# An antibody Fv against a DUF6950 domain-containing protein

The target is a DUF6950 domain-containing protein from Paracoccaceae.

Target sequence: MAEGLNAYLARTWDRPFVWGECDCTLWVADWCAERWGQDPAASFRGRYSTQDEAEALTAGGLLETIRPFMGFLVEWTEARPGDVGVVMIDGRETAAIRTENGWAVKSLAGMGEANMPALAIWGS

Starting Fv: VH: QVELVQSGAEVKKPGESLKISCKGSGYTFTSYPIGWVRQAPGKGLEWMGIILPNLGLTRYSPSFQGQVTISADKSISTAYLQWSSLKASDTAMYYCARIIISFVSLYLDYWGQGTLVTVSS VL: DIALTQPASVSGSPGQSITISCTGTSSDVGVIGYVSWYQQHPGKAPKLMIYEVSKRPSGVSNRFSGSKSGNTASLTISGLQAEDEADYYCSSDAGRPFDQVFGGGTKLTVL

Predicted starting complex, target first:
């Protein structure tokens, strides 16, 4: 599993941030599709291309917006490498992938990792 | 106390190879990228590239792509900058720095002392 | 790509305030992103003074402040002291992930 996650990170870490193509949420959803064959963002693709449009789709908060689509995974209290989750970054609920170093987040600056608490964690 | 200690000054001839080092201590080395910055004599700072040591992922400034190799050995908390064939124009001070990647920006919070590389016949 | 332009030199007397500018000159929209500032004394490594436009790392004097207006970032040093004499560099994203650009540097002379 670490090899599959590492291959994904190596392929995508420097991919430009583009709302509706590769953003903090879709980057994590693409990992889910690759890892488990299920795309929790399928119904959102093609429906937005700007930050404002993305925020409108998640107006009730990212966590509650995506939770109905995460039923193919188990919700955990502790994360293992390859799990996915939602973390809080600068007051914004943000999708993330768990690595050996912490939570990885795709952002405008690239891809960052930090050890921080998650609001929710999903995995096999 | 975050510290980056670089290898000592080098005097080389054109065509020779060279690998200089940057050892990090006082923090979890694999949790932070390392960047490399060149400063030619009497000139300003130039961004060369970055490595994420945990996975060995690298990205180079366009001006340095294909000119140098950035690498790391995470088992000894060390990053490297390497030339296969030095040129006189490679004469410069070379700094490594620890990188912070925030949600919005990238900056260099701790710097090594520098390694002077002199390439002359 | 983004290029950053700084004045080659600035000068001031002890106790005065000075400002060093950093202006984006790219072919893009021309609005620079988040800027960091580095101080370099002769023969020494650079030191981070300001990050994310206006934030100071621990241990950096509050005499150093940063701001941005439009496409120009500014480093202001108040209460100028002799030890502030150094080269100052701004830096910003180069418009690509994990890529940076530095300004040409400004030599500050304390008269």
């Amino acid at each position: 599993m670490a090899e599959g996650l590492n291959a994904y990170l190596a392929r995508t870490w420097d991919r430009p941030f583009v709302w509706g193509e590769c953003d903090c949420t879709l980057w994590v959803a693409d990992w889910c599709a690759e890892r488990w064959g299920q795309d929790p963002a399928a119904s959102f693709r093609g429906r937005y291309s700007t930050q404002d449009e993305a925020e409108a789709l998640t107006a009730g908060g990212l966590l509650e917006t995506i939770r109905p689509f995460m039923g193919f995974l188990v919700e955990w209290t502790e994360a293992r490498p390859g799990d996915v989750g939602v973390v809080m970054i600068d007051g914004r609920e943000t999708a993330a992938i768990r690595t050996e170093n912490g939570w990885a987040v795709k952002s405008l600056a690239g891809m960052g990792e930090a050890n921080m608490p998650a609001l929710a964690i999903w995995g096999s | 106390q975050v510290e980056l200690v670089q290898s000592g000054a080098e005097v080389k001839k054109p065509g020779e190879s060279l690998k200089i080092s940057c050892k990090g201590s006082g923090y979890t080395f694999t949790s932070y990228p390392i960047g490399w910055v060149r400063q030619a004599p009497g000139k300003g700072l130039e961004w060369m590239g970055i490595i994420l040591p945990n996975l060995g992922l690298t990205r180079y400034s366009p001006s340095f792509q294909g000119q140098v190799t950035i690498s790391a050995d995470k088992s000894i908390s060390t990053a490297y900058l390497q030339w296969s064939s030095l040129k006189a124009s490679d004469t410069a001070m070379y700094y490594c720095a620890r990188i912070i990647i925030s949600f919005v920006s990238l900056y260099l919070d701790y710097w090594g002392q520098g390694t002077l590389v002199t390439v002359s016949s | 790509d983004i290029a950053l332009t700084q004045p080659a030199s600035v000068s001031g007397s002890p106790g005065q305030s000075i400002t060093i500018s950093c202006t984006g000159t790219s072919s893009d929209v021309g609005v620079i992103g988040y800027v960091s500032w580095y101080q370099q004394h002769p023969g020494k490594a650079p030191k981070l003074m300001i990050y994310e436009v206006s934030k100071r790392p621990s241990g950096v004097s509050n005499r150093f402040s940063g701001s941005k207006s439009g496409n120009t970032a500014s480093l202001t040093i108040s209460g100028l002291q002799a030890e502030d004499e150094a080269d100052y560099y701004c830096s910003s994203d180069a418009g690509r992930p994990f890529d940076q650009v530095f300004g040409g540097g400004t030599k500050l002379t304390v008269l």

All structures and binding outcomes described here come from computational prediction, and none has been measured.

## The H2 and H3 loops and the tip of L3

The first candidate is H:N54Q/H:L106M (H: and L: mark the heavy and light chains, each numbered sequentially; target residues have no prefix). Its predicted interaction with the target is essentially unaffected. In CDR-H2, glutamine extends the asparagine amide by one methylene but still only grazes E100 and N101. In CDR-H3, methionine brushes A109, where leucine has no lasting contact. Both remain peripheral, so the starting Fv stays as the reference, the best design so far.

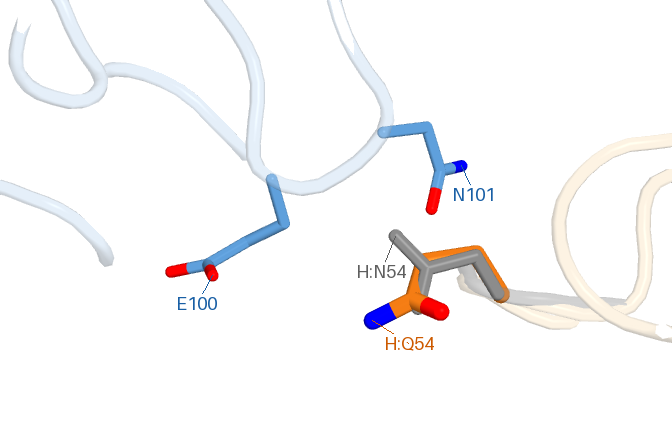
H:N54Q beside E100 and N101, with the old side chain in gray, the new one in orange and target residues in blue. Each close-up shows one of several predicted models, with close polar atoms joined by dashes; a bond that most other predictions lack is treated as absent in the text.

With H:L52I/H:I101F/L:F98V in place, predicted binding falls sharply. In the reference, H:L52 rests against W13, H:I101 against A109, and L:F98 of CDR-L3 against W13, D14, G110 and M111. The candidate cannot be placed reliably on the target, so its contacts are unknown. Reshaping both partners of W13 while adding bulk beside A109 may spoil the fit, but the effects cannot be separated.

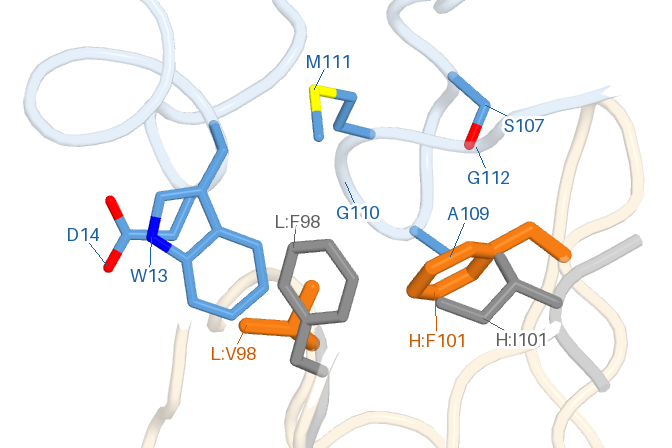
L:F98V and H:I101F with W13, D14, S107 and A109 to G112.

For H:L55F/H:F103L, the computed verdict is detrimental. Leucine at H:55 lies against N6 and L9; phenylalanine keeps L9 and exchanges N6 for T99, M111 and E113. At H:103, the ring's contact with S107 gives way to leucine packing against I89 and a main-chain hydrogen bond with L108. These contacts look reasonable and do not explain the decline.

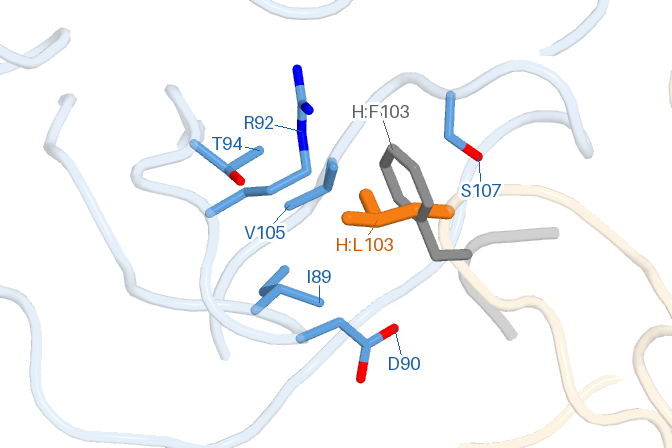
H:F103L among I89, D90, R92, T94, V105 and S107.

## Around W13 and D14

Against the target, the H:L57F/H:S105M/L:F98L form is predicted to perform far worse than the reference. Before mutation, H:L57 meets A10 and W13, H:S105 skims A109, and L:F98 spans the surface from W13 to M111. Afterwards, no dependable complex emerges. Losing the flat ring at L:98 is one possible cause, and crowding near A109 is another.

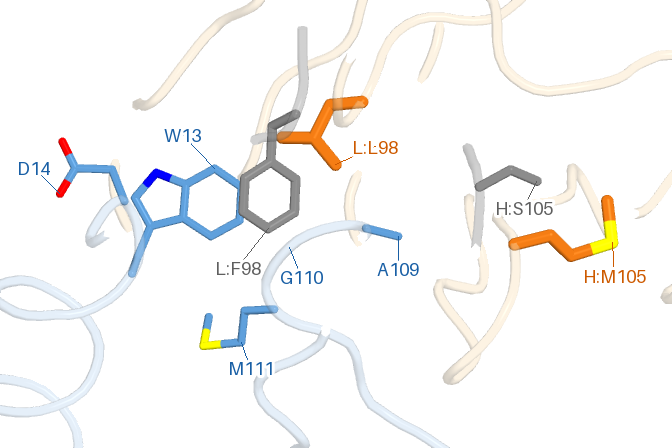
L:F98L and H:S105M with W13, D14, A109, G110 and M111.

The modelled interaction between the target and the H:L57V/L:P97V/L:F98R variant suffers badly. Valine shortens the side chain that reaches A10 and W13, while CDR-L3 loses both the proline lying against D14 and its aromatic neighbor. Arginine could in principle pair with D14, but there is no trustworthy arrangement to support this. Its long, charged chain may be a poor replacement for a ring next to W13 and M111.

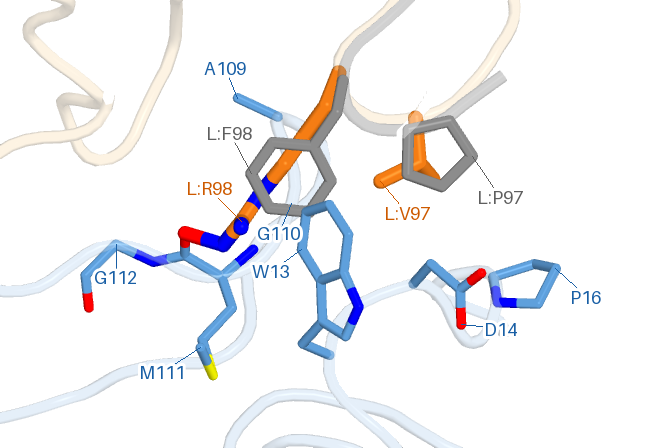
L:F98R and L:P97V with W13, D14, P16 and A109 to G112.

With H:L57V/H:F103K in place, expected binding drops steeply, and the position of the Fv becomes uncertain. The mutations trim the leucine that covers A10 and W13 and put a charge in place of the ring beside S107. Reduced nonpolar packing at either site could account for the result.

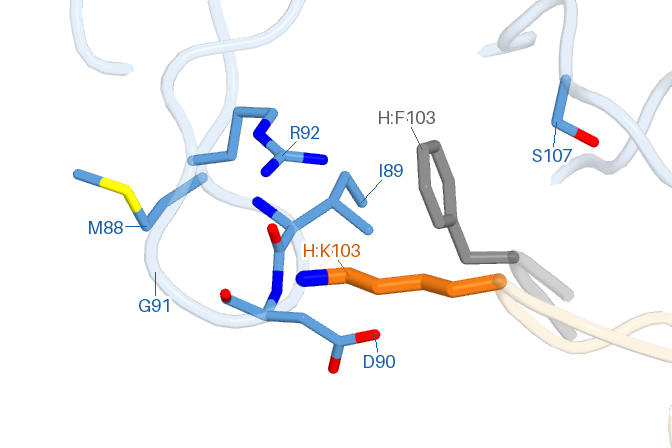
H:F103K, overlaid on the reference pose, with M88 to R92 and S107.

The prediction for H:S31T/H:T58R/H:R59L is strongly detrimental, with no well-defined binding mode. In the reference, H:S31 of CDR-H1 only brushes N101, as H:T58 does W13. H:R59, however, lies against W13 and forms a salt bridge with D14. Leucine cannot keep that charge pair, which makes its loss the likeliest cause, and an arginine one position earlier does not rescue the candidate.

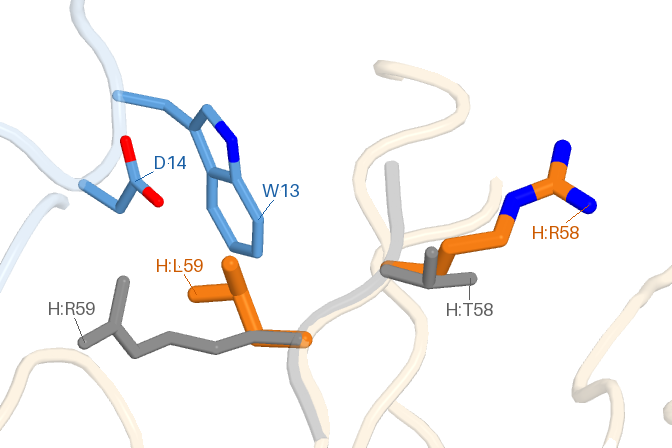
H:R59L and H:T58R, overlaid on the reference pose, with W13 and D14.

The H:L57M/H:T58Y form is computed to perform far below the reference. A more flexible chain replaces the branched leucine at A10 and W13, and a large ring replaces a threonine at the edge of W13. Either could disturb how CDR-H2 sits, but the modelled complex is too uncertain to say.

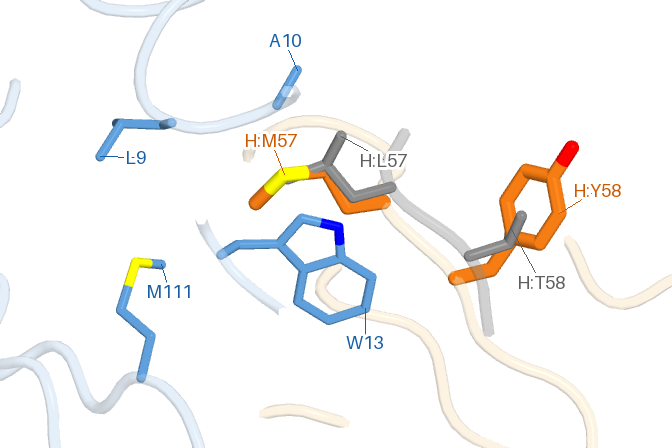
H:L57M and H:T58Y with L9, A10, W13 and M111.

## The A109 to M111 segment and its flanking surfaces

The predicted interaction between the target and the L:P97G/L:F98H variant benefits. Glycine gives up the proline's packing against D14 and makes only glancing contact there and along L108 to G110. Histidine keeps a flat ring against W13, G110 and M111, and gains hydrogen bonds to D14 and the M111 backbone. Its own main chain also bonds with that of A109. A ring with polar nitrogens plausibly suits this mixed surface, although glycine's flexibility may contribute. The candidate becomes the reference.

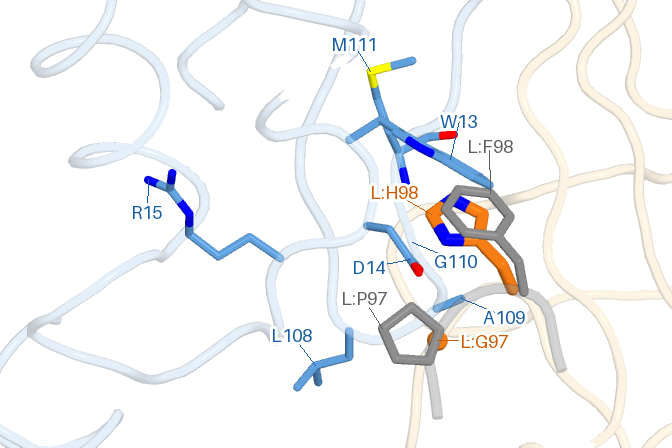
L:F98H and L:P97G with W13 to R15 and L108 to M111.

With H:L57F/H:F103L/L:G97P in place, predicted binding rises. Phenylalanine at H:57 keeps A10 and W13 and extends to L9 and M111, covering more of a nonpolar patch. H:F103, which in the current reference meets C24, R92 and S107, becomes a leucine against I89 and R92. The restored L:P97 rests on D14 and P16. Elsewhere, packing is lost between H:R59 and W13 and between L:H98 and M111.

All three mutations pass into the new reference, with no way to divide the credit. Both heavy-chain mutations also occur in earlier, poorer candidates, which shows that a combination can fail even when some of its members are usable.

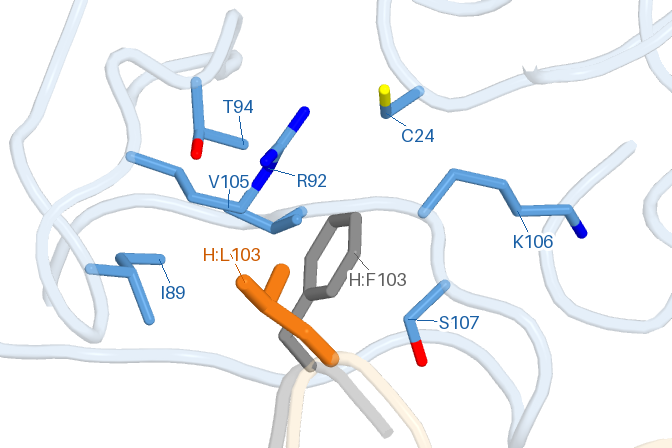
H:F103L with C24, I89, R92, T94 and V105 to S107.

## The H2 loop between the helix and N101

For H:N54H/H:F57P/H:L103F, the modelled effect is severely detrimental. Histidine at H:54 trades the asparagine's hydrogen bond with N101 for bonding and packing with E100. Proline at H:57 retains only W13, releasing L9, A10 and M111, while phenylalanine at H:103 keeps I89 and exchanges R92 for V105. H:R59 regains W13, but the hydrogen bonds from H:T30 to N101 and from L:H98 to D14 disappear. Losses so widely spread suggest that the whole interface shifts.

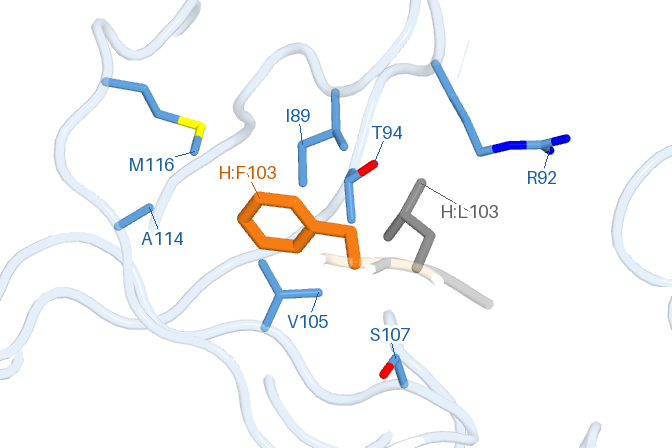
H:L103F among I89, R92, T94, V105, S107, A114 and M116.

Against the target, the H:L55T/H:S105W form is expected to fare much worse than the reference, and it finds no convincing orientation. Threonine offers less nonpolar surface than the leucine lying against N6 and L9. Tryptophan demands far more room than the serine that grazes A109. Weaker packing, crowding or both may be responsible.

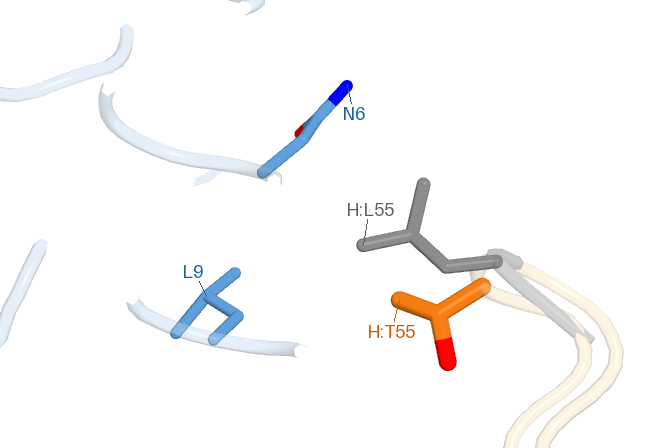
H:L55T, overlaid on the reference pose, with N6 and L9.

The computed interaction between the target and the H:N54Q/H:L55F variant improves. Glutamine preserves the hydrogen bond to N101, packs against that residue and also bonds to T99. Phenylalanine leaves N6, keeps L9 and reaches T99 and M111, and H:R59 again lies against W13. Both mutations join the reference.

Neither is new: H:N54Q appears earlier in a neutral candidate and H:L55F in a detrimental one. Their value may depend on their being together beside T99, or on the mutations accepted since.

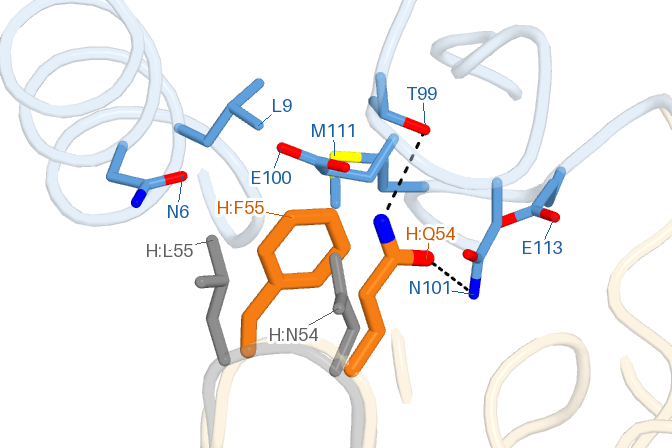
H:L55F and H:N54Q with N6, L9, T99 to N101, M111 and E113.

With H:F57Y/H:S105I in place, predicted binding falls far, leaving no reliable view of the new contacts. Tyrosine adds a hydroxyl to a ring set against L9, A10, W13 and M111, where it may lack a hydrogen-bonding partner. Isoleucine adds branched bulk beside A109. Every candidate that enlarges H:S105 does very poorly, though always with other mutations, so both explanations remain open.

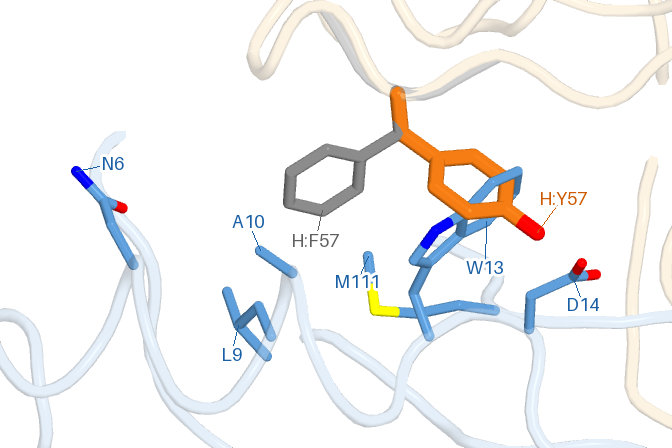
H:F57Y, overlaid on the reference pose, with N6, L9, A10, W13, D14 and M111.

## The whole interface

The best design overall is the reference established by H:N54Q/H:L55F. It differs from the starting Fv by H:N54Q/H:L55F/H:L57F/H:F103L/L:F98H and is predicted to bind far better, through a confidently modelled interface.

Final Fv: VH: QVELVQSGAEVKKPGESLKISCKGSGYTFTSYPIGWVRQAPGKGLEWMGIILPQFGFTRYSPSFQGQVTISADKSISTAYLQWSSLKASDTAMYYCARIIISLVSLYLDYWGQGTLVTVSS VL: DIALTQPASVSGSPGQSITISCTGTSSDVGVIGYVSWYQQHPGKAPKLMIYEVSKRPSGVSNRFSGSKSGNTASLTISGLQAEDEADYYCSSDAGRPHDQVFGGGTKLTVL

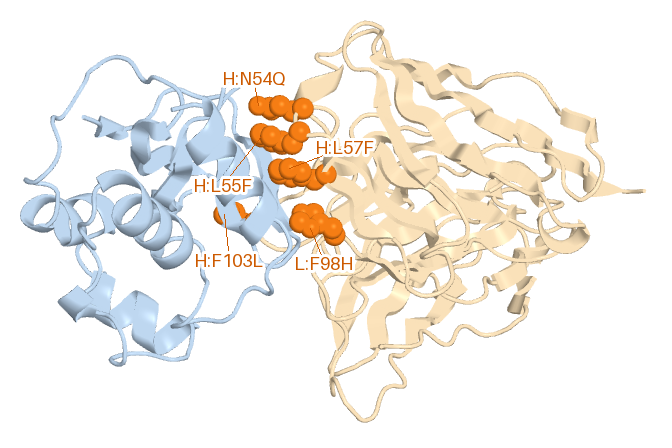
The final complex, with the target in pale blue, the Fv in pale orange and side chains that differ from the start as orange spheres.

The predictions favor nonpolar cover over L9, A10, W13 and M111, supplied by phenylalanines at H:55 and H:57 and leucine at H:52. Around that patch they favor polar partners: arginine at H:59 for the D14 salt bridge, glutamine at H:54 for T99 and N101, and H:T30 and H:S31 for N101 and E113. At L:98 they favor histidine, which combines ring packing with hydrogen bonds to D14 and the target backbone, next to a proline resting on D14 and P16. In CDR-H3, aliphatic H:I101 follows A109 to G112 and H:L103 meets I89 and R92, with backbone hydrogen bonds tying the loop to S107 and L108.

They disfavor candidates that remove the ring at L:98 or the arginine at H:59, enlarge H:S105, or put threonine at H:55 or lysine at H:103. The same holds for valine, methionine, proline or tyrosine at H:57. Because every candidate carries several mutations, each of these preferences is an inference from combinations.